Researcher: A helical glutamate on the target, a DUF3144 domain-containing protein, hydrogen-bonds to this nanobody's CDR2 backbone.

Target: MNFHEMVQRFAAALPGTDSFKQANADCEAIIRDQPFQAGAAFLVAGFCRSYVLIYEDQGLEHDFALRNQRQLLEYMNSLQAALATCDHAIAHQALIEVVTHYARSERIF

Starting binder: QVQLQESGGGLVQPGGSLRLSCAASGFTGETPYSSWVRQAPGEGREWVSVIFKLLGFKYYVDSVKGRFTIARDNVKNTLYLLMDSLKSDDTAVYYCAKGVTLEDGGNRIYWGQGTQVTVSS

Here is the predicted structure of the unmutated complex.
Amino acid sequence: MNFHEMVQRFAAALPGTDSFKQANADCEAIIRDQPFQAGAAFLVAGFCRSYVLIYEDQGLEHDFALRNQRQLLEYMNSLQAALATCDHAIAHQALIEVVTHYARSERIF
Amino acid sequence: QVQLQESGGGLVQPGGSLRLSCAASGFTGETPYSSWVRQAPGEGREWVSVIFKLLGFKYYVDSVKGRFTIARDNVKNTLYLLMDSLKSDDTAVYYCAKGVTLEDGGNRIYWGQGTQVTVSS
Repeated sequence: MNFHEMVQRFAAALPGTDSFKQANADCEAIIRDQPFQAGAAFLVAGFCRSYVLIYEDQGLEHDFALRNQRQLLEYMNSLQAALATCDHAIAHQALIEVVTHYARSERIF
Repeated sequence: QVQLQESGGGLVQPGGSLRLSCAASGFTGETPYSSWVRQAPGEGREWVSVIFKLLGFKYYVDSVKGRFTIARDNVKNTLYLLMDSLKSDDTAVYYCAKGVTLEDGGNRIYWGQGTQVTVSS
């Protein structure tokens, strides 16, 4: 499992808790097996665990579930694009940008 | 059809300045970053500078910090690299490179043709 494969699976999934749980499981595998991607995977895993904690067993409106999926996917896309350079400094800067964006956001998850 | 076209390279004396431009067309997906990459003869490619989409954060490789500035003009769809205090070590082919997110969740790096920068006394 690598970060690119996780992003593709999440993009194709239906909005909701099951897709966030699957992405968390994918991230745990990436953290074990892909040292270069582990920081990005750890950050995404944290977002997924937070989503599940907040929204599991809640009847979310479809549009709100879609909004959550889109926000996580935007972060995943930014991280994956940086990881594709295979450059440690660029990957690190992408982490900083995503964390900073999240800290300034509504933090819907 | 995605296209990146660099311009603005040339021959310049040490201490001189250049402005590189990269005109972009045909992009339909998200572009999480835009960047400049250089390759000197016999060397690998080096990421010189990156500008990120989310917050506009900028990255510079240590050897160019304080001398180079990356900038983006969204109206003209053009990326710039302003190069000041040029040194012989800056001699390279400079490429524009953009990270793009595809609809299927994949990503791709698109490259321009490159523009030669030569710094010599």

Modeller: That is target Glu97, numbering each chain sequentially rather than by an antibody scheme. Every structure here is predicted, and every binding outcome is inferred from those structures, not measured.

Researcher: Binder Gly105, in CDR3, grazes target Val7, Gln8, Ala11 and Asn77. How would binding shift with G105Q?

Modeller: It would probably stay about the same. Glutamine only brushes target His4, apparently adding little, although binder Glu30 gains a hydrogen bond to target Asn77. Glycine stays.

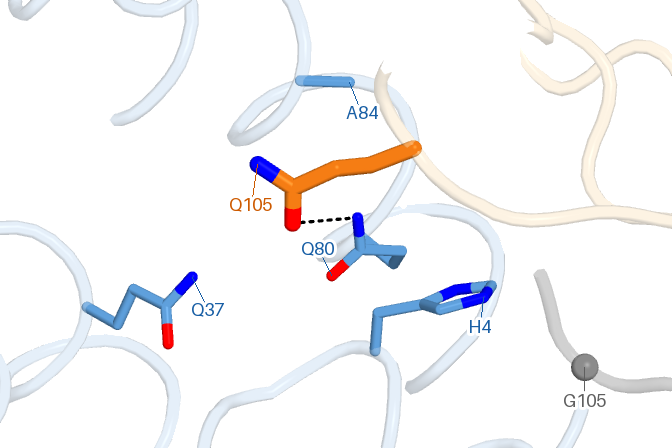
G105Q near target His4, Gln80 and Ala84, with the old residue gray, the new orange and the target blue. In every panel, a dashed line is a polar contact in that particular model; the text follows the consensus of the predictions, so the two can differ.

Researcher: In CDR2, Val50 meets target Ile90, and Leu54 nestles among target Glu74, Tyr75, Glu97, Val98 and His101. Does V50Y+L54R lose affinity?

Modeller: Yes, predicted affinity falls sharply. No reliable pose emerges, so contacts cannot explain the loss or apportion blame.

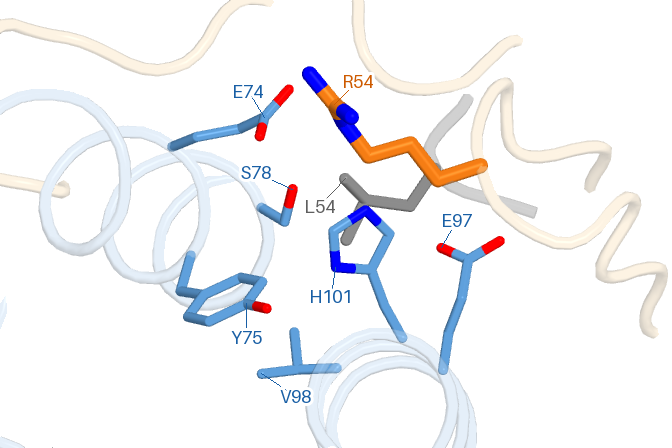
L54R overlaid on the earlier pose, near target Glu74, Tyr75 and Val98.

Researcher: CDR1's Glu30 lies near the like-charged target Glu74, while CDR3's Gly99 has no stable contact. What's the verdict on E30S+G99A?

Modeller: Favourable: predicted binding improves, making this the best design so far. Ser30 has no lasting contact, Ala99 skims target Ala81, and binder Ile109 leaves target Ala84. Reduced repulsion or a stiffer loop might help, but neither edit is isolated.

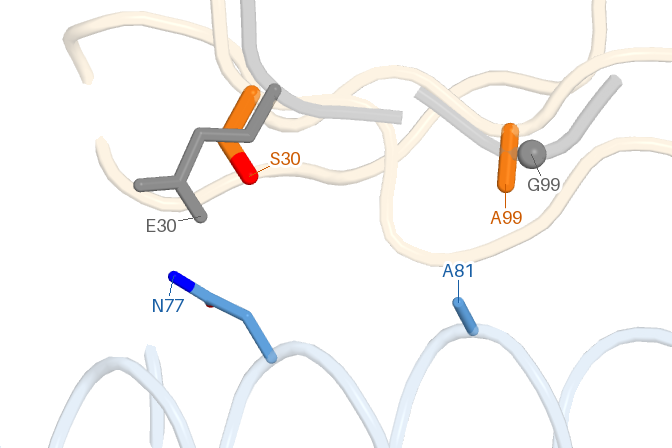
E30S+G99A with target Asn77 and Ala81.

Researcher: I'm considering ordering L54V, shortening the leucine beside target Tyr75 and Val98. Does it bind better or worse than the best design so far?

Modeller: Far worse, by prediction, with no dependable pose. Valine may be too short to fill that pocket.

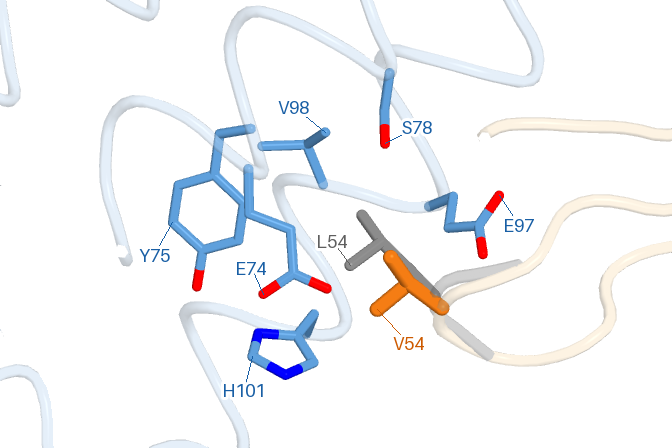
L54V with target Tyr75, Val98 and His101.

Researcher: CDR3's Asn107 rests against target Gln80. How would binding shift with N107V?

Modeller: It would probably strengthen, so the edit is kept. Valine retains Gln80 and adds target Ala81, whose methyl group plausibly suits a nonpolar neighbour.

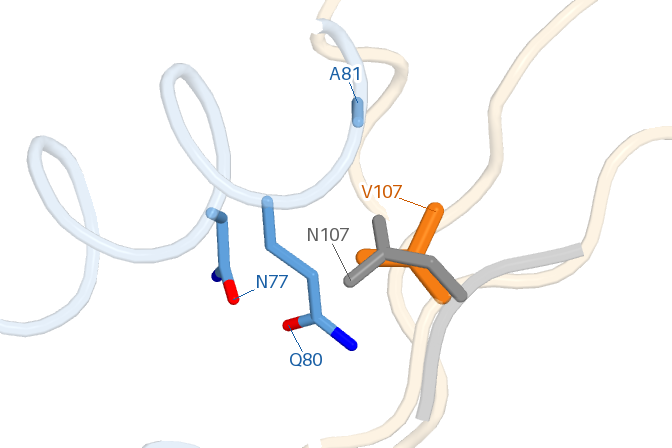
N107V with target Asn77, Gln80 and Ala81.

Researcher: CDR2's Phe52 covers target Gln93, Ala94 and Glu97, and Val107 meets target Gln80 and Ala81. Does F52N+V107Y lose affinity?

Modeller: Yes, a large loss is predicted. Asn52 hydrogen-bonds to target Ser78 and Glu97 but abandons Gln93 and Ala94, while Tyr107 trades Gln80 for target Ala84. Binder Tyr33 also loses its hydrogen bond to Ala81. Polar bonds may not repay lost packing, though either edit could be responsible.

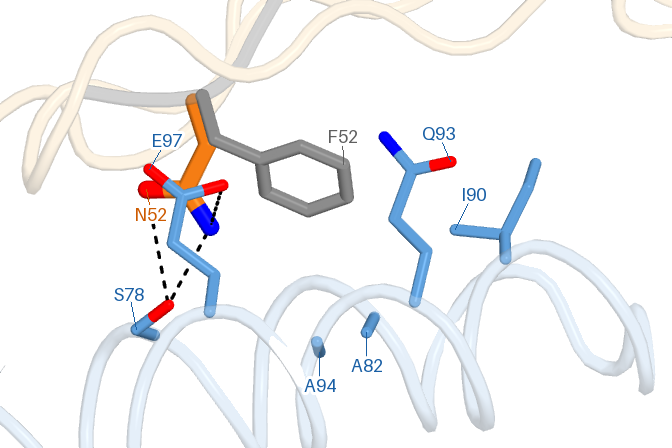
F52N with target Ser78, Gln93, Ala94 and Glu97.

Researcher: In the best design so far, CDR3's Ile109 again touches target Ala84. What's the verdict on I109A?

Modeller: Neutral, with predicted binding essentially unchanged. That contact and Tyr33's hydrogen bond disappear, while binder Phe52 gains target Ile90. Isoleucine seems dispensable, but stays.

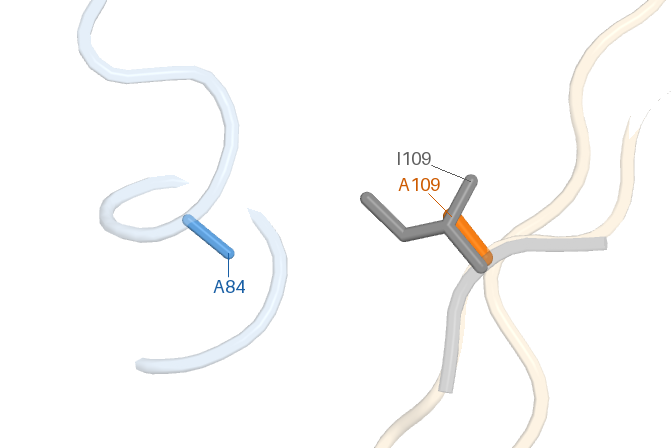
I109A with target Ala84.

Researcher: L54N puts an amide where leucine contacts target Tyr75, Val98 and their neighbours. Would I be ordering a better or worse binder?

Modeller: Worse; predicted binding drops steeply. Asparagine keeps only target His101. Binder Lys53 gains a salt bridge to target Glu74, which apparently cannot replace the hydrophobic packing.

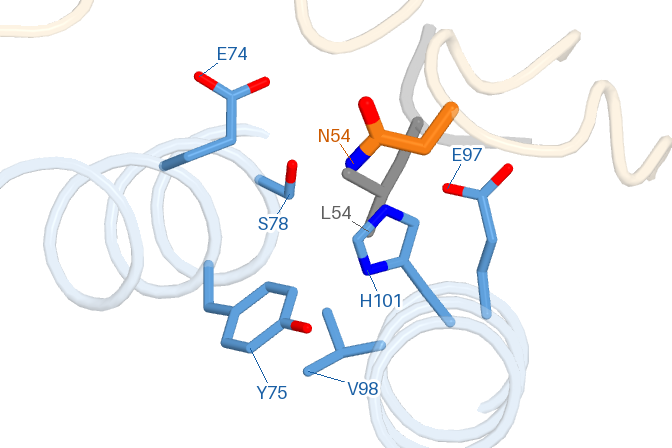
L54N with target Glu74, Tyr75, Val98 and His101.

Researcher: Val50 leans on target Ile90, and CDR3's Asp104 grazes target Gln8 and Ala11. How would binding respond to V50P+D104G?

Modeller: It would likely weaken greatly. Pro50 keeps Ile90 and Gly104 brushes Gln8, but binder Gly56 loses its backbone bond to target Glu97, and binder Tyr59 leaves target Ala89. Proline may distort the strand supporting CDR2, though the glycine could contribute.

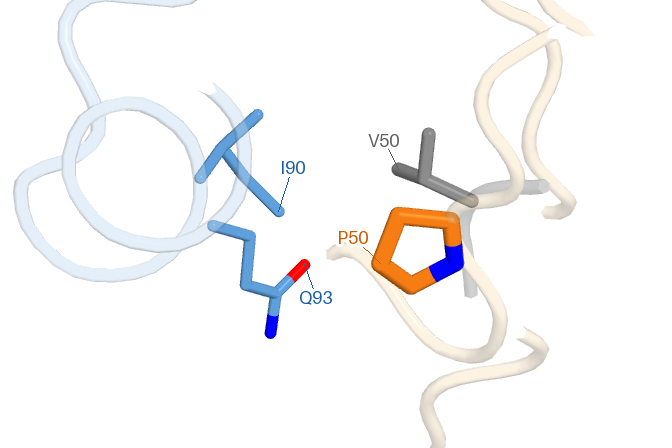
V50P with target Ile90 and Gln93.

Researcher: CDR3's Arg108 has no persistent target contact. Does R108E cost affinity?

Modeller: No, predicted affinity is preserved. Glutamate finds no partner either, probably explaining why reversing the charge matters little. Arginine stays.

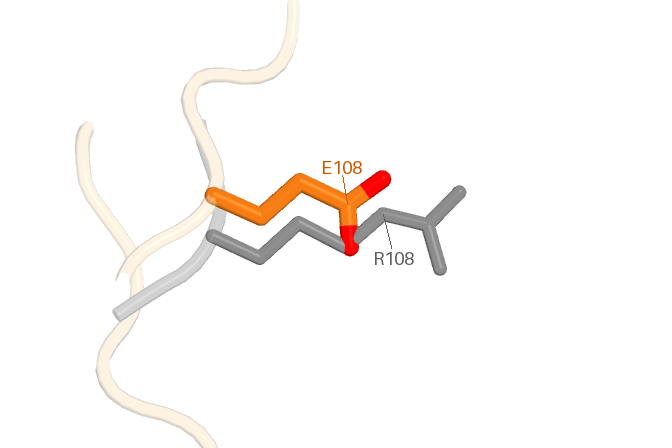
R108E, with no target residue close enough to draw.

Researcher: Phe52 lies over target Gln93, Ala94 and Glu97, while Gly105 skims residues including target Ala11 and Gln80. What's the verdict on F52L+G105N?

Modeller: Neutral in the predictions, so neither is adopted. Leu52 keeps the same partners, while Asn105 meets Ala11 and makes a backbone hydrogen bond with Gln80. Hydrophobic bulk may suffice at position 52, unless the second edit masks a loss.

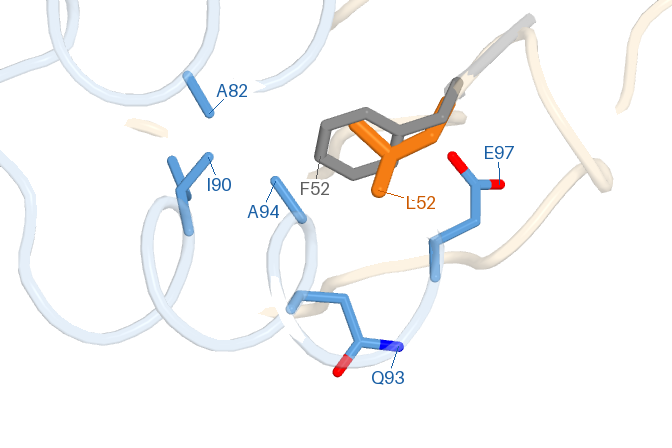
F52L with target Gln93, Ala94 and Glu97.

Researcher: Gly56, in CDR2, bonds through its backbone to target Glu97. If I order G56Y, should I expect better or worse binding?

Modeller: Neither; expect about the same. The bond survives, presumably because it needs no particular side chain. Glycine stays.

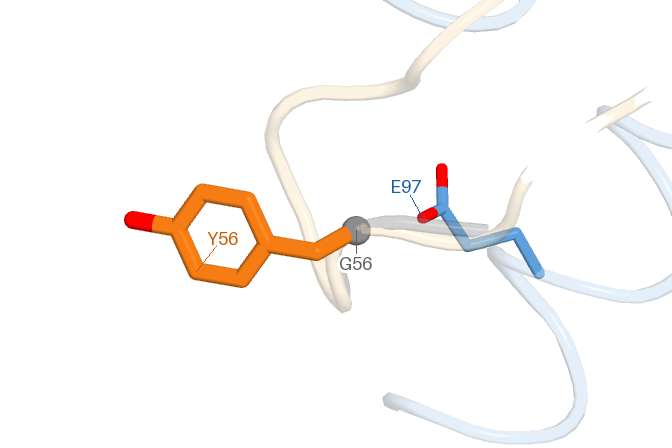
G56Y with target Glu97.

Researcher: CDR2's Tyr59 contacts target Ala89 and Ile90, and Val107 contacts target Gln80 and Ala81. How would Y59K+V107S shift binding?

Modeller: It would likely weaken severely. Both edits put polar groups at packing positions, but without a trustworthy pose that explanation is tentative.

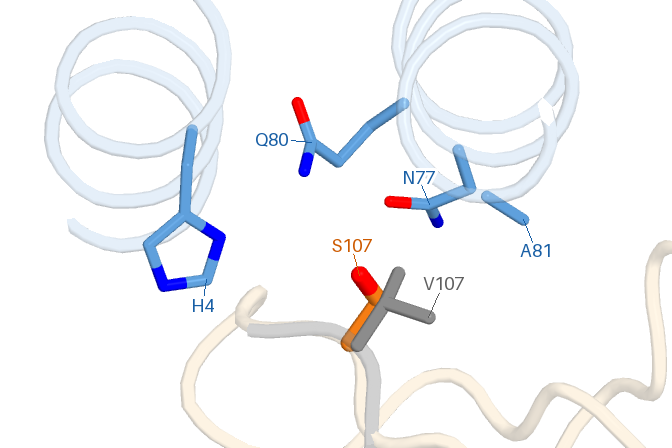
V107S with target Asn77, Gln80 and Ala81.

Researcher: CDR2's Phe57 lies against target Ile96, Glu97 and Thr100. Does the F57Y mutant lose affinity?

Modeller: Yes, predicted affinity is lower. Tyrosine keeps the packing and backbone bond with Glu97 but loses Ile96 and Thr100. Its hydroxyl may fit that largely nonpolar patch poorly.

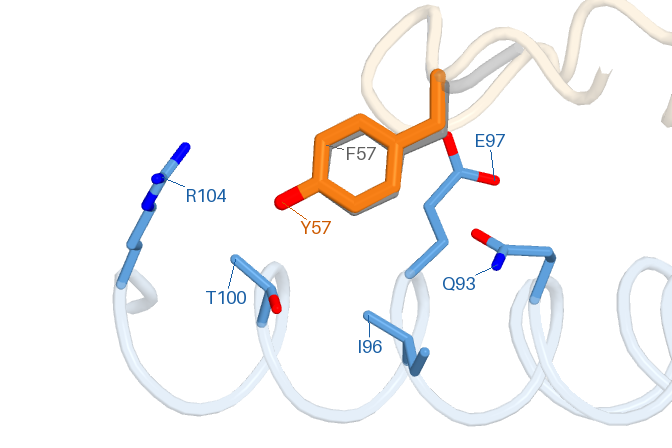
F57Y with target Ile96, Glu97 and Thr100.

Researcher: Binder Ser30 has no regular partner on the target. What's the verdict on S30D?

Modeller: Neutral: computed binding holds, and serine stays. Aspartate also lacks steady contact. Its charge is tolerated, which cautions against crediting the earlier E30S+G99A gain simply to charge removal.

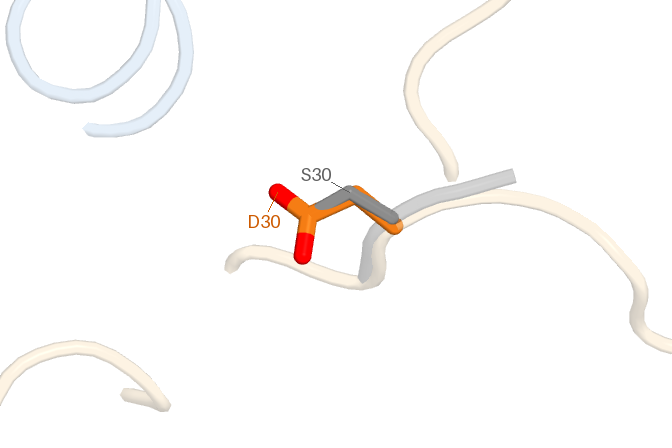
S30D, with no target residue near enough to show.

Researcher: I'm weighing L54R alone, replacing the leucine among target Glu74, Tyr75, Glu97, Val98 and His101. Better or worse?

Modeller: Much worse, as modelled. Arginine forms a salt bridge with Glu74 and reaches target Asn77 and Ser78, giving up leucine's other partners. The pose shifts, and binder Phe52 leaves target Gln93 and Ala94. Charge pairing seems a poor substitute for filling the pocket.

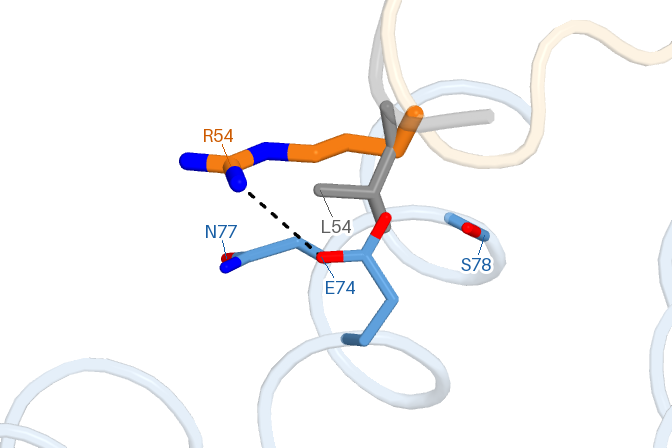
L54R in the new pose, with the old binder overlaid, beside target Glu74, Asn77 and Ser78.

Researcher: Leu54 occupies that pocket, while CDR3's Gly106 lightly touches target His4, Gln8 and Gln80. How would binding move with L54H+G106L?

Modeller: It would likely fall sharply. His54 hydrogen-bonds to target Ser78 and keeps Glu97 and His101, but loses Glu74, Tyr75 and Val98. Leu106 meets Gln8, and binder Val107 loses Gln80. The other mutants at position 54 make histidine the likelier cause, without proving it.

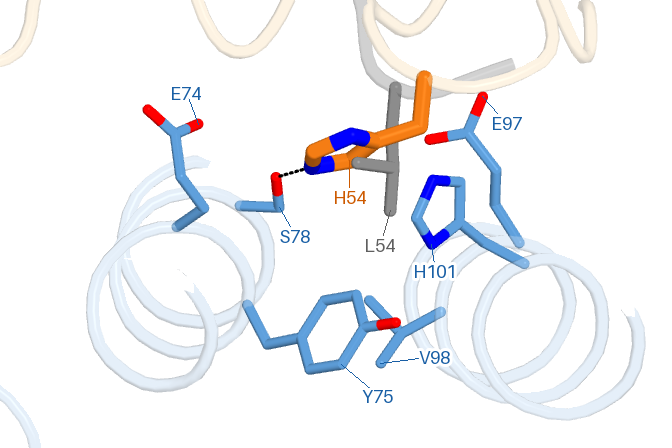
L54H with target Ser78, Glu97 and His101.

Researcher: CDR1's Tyr33 touches target Ala81 and Thr85 and hydrogen-bonds to Ala81's backbone. Does Y33L lose affinity?

Modeller: No, it gains predicted affinity and is kept. Leucine gives up that bond and Thr85, settling against target Ala81 and Ala82, which plausibly prefer a compact hydrophobe. Binder Ala99 now presses against Ala81, framework Trp47 bonds to Thr85's backbone, and Val107 makes a backbone bond with target His4.

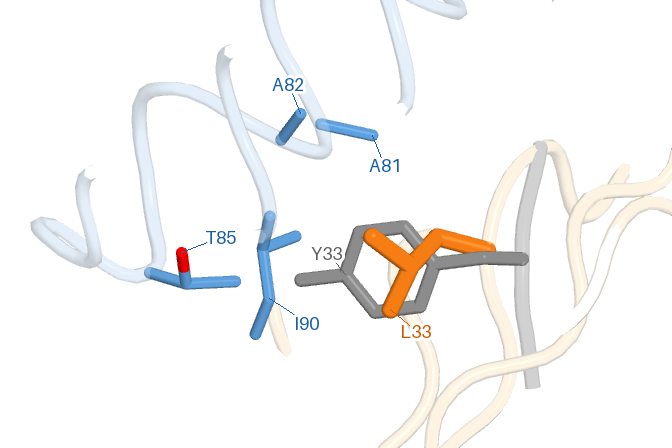
Y33L with target Ala81, Ala82 and Thr85.

Researcher: Which design is best overall?

Modeller: The one carrying E30S+Y33L+G99A+N107V, predicted to bind far better than the start, with a confidently modelled interface.

Final binder: QVQLQESGGGLVQPGGSLRLSCAASGFTGSTPLSSWVRQAPGEGREWVSVIFKLLGFKYYVDSVKGRFTIARDNVKNTLYLLMDSLKSDDTAVYYCAKAVTLEDGGVRIYWGQGTQVTVSS

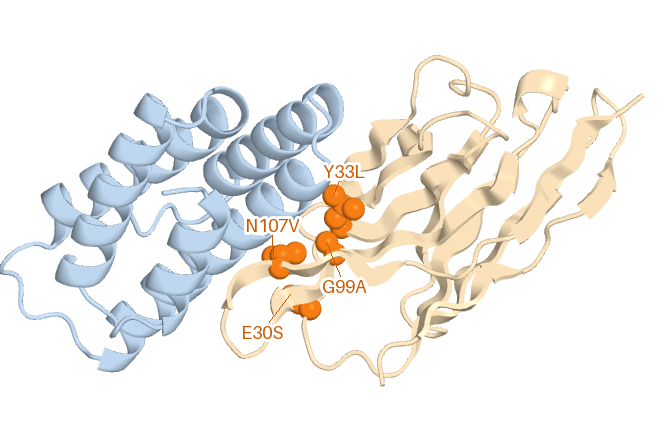
The final complex, with the target pale blue, the binder pale orange and the changed side chains as orange spheres.

Researcher: What does this target want from a binder?

Modeller: The predictions favor nonpolar packing along its helices, around a Glu97 held by the backbone of binder residues 55 to 57. Leu54 looks especially demanding, since smaller, polar and charged replacements all fare far worse. Phenylalanine is preferred to tyrosine at binder position 57, while 52 appears to accept phenylalanine or leucine. Around target Ala81, the aliphatic Leu33 and Val107 are favored.

Keeping binder Trp47, Val50 and Tyr59 against target Ile90 looks prudent, though Trp47 is never varied and the others change only in paired edits. Binder positions 30, 56, 105, 108 and 109 seem more forgiving. Above all, the predictions argue against trading snug hydrophobic contact for a new hydrogen bond or salt bridge.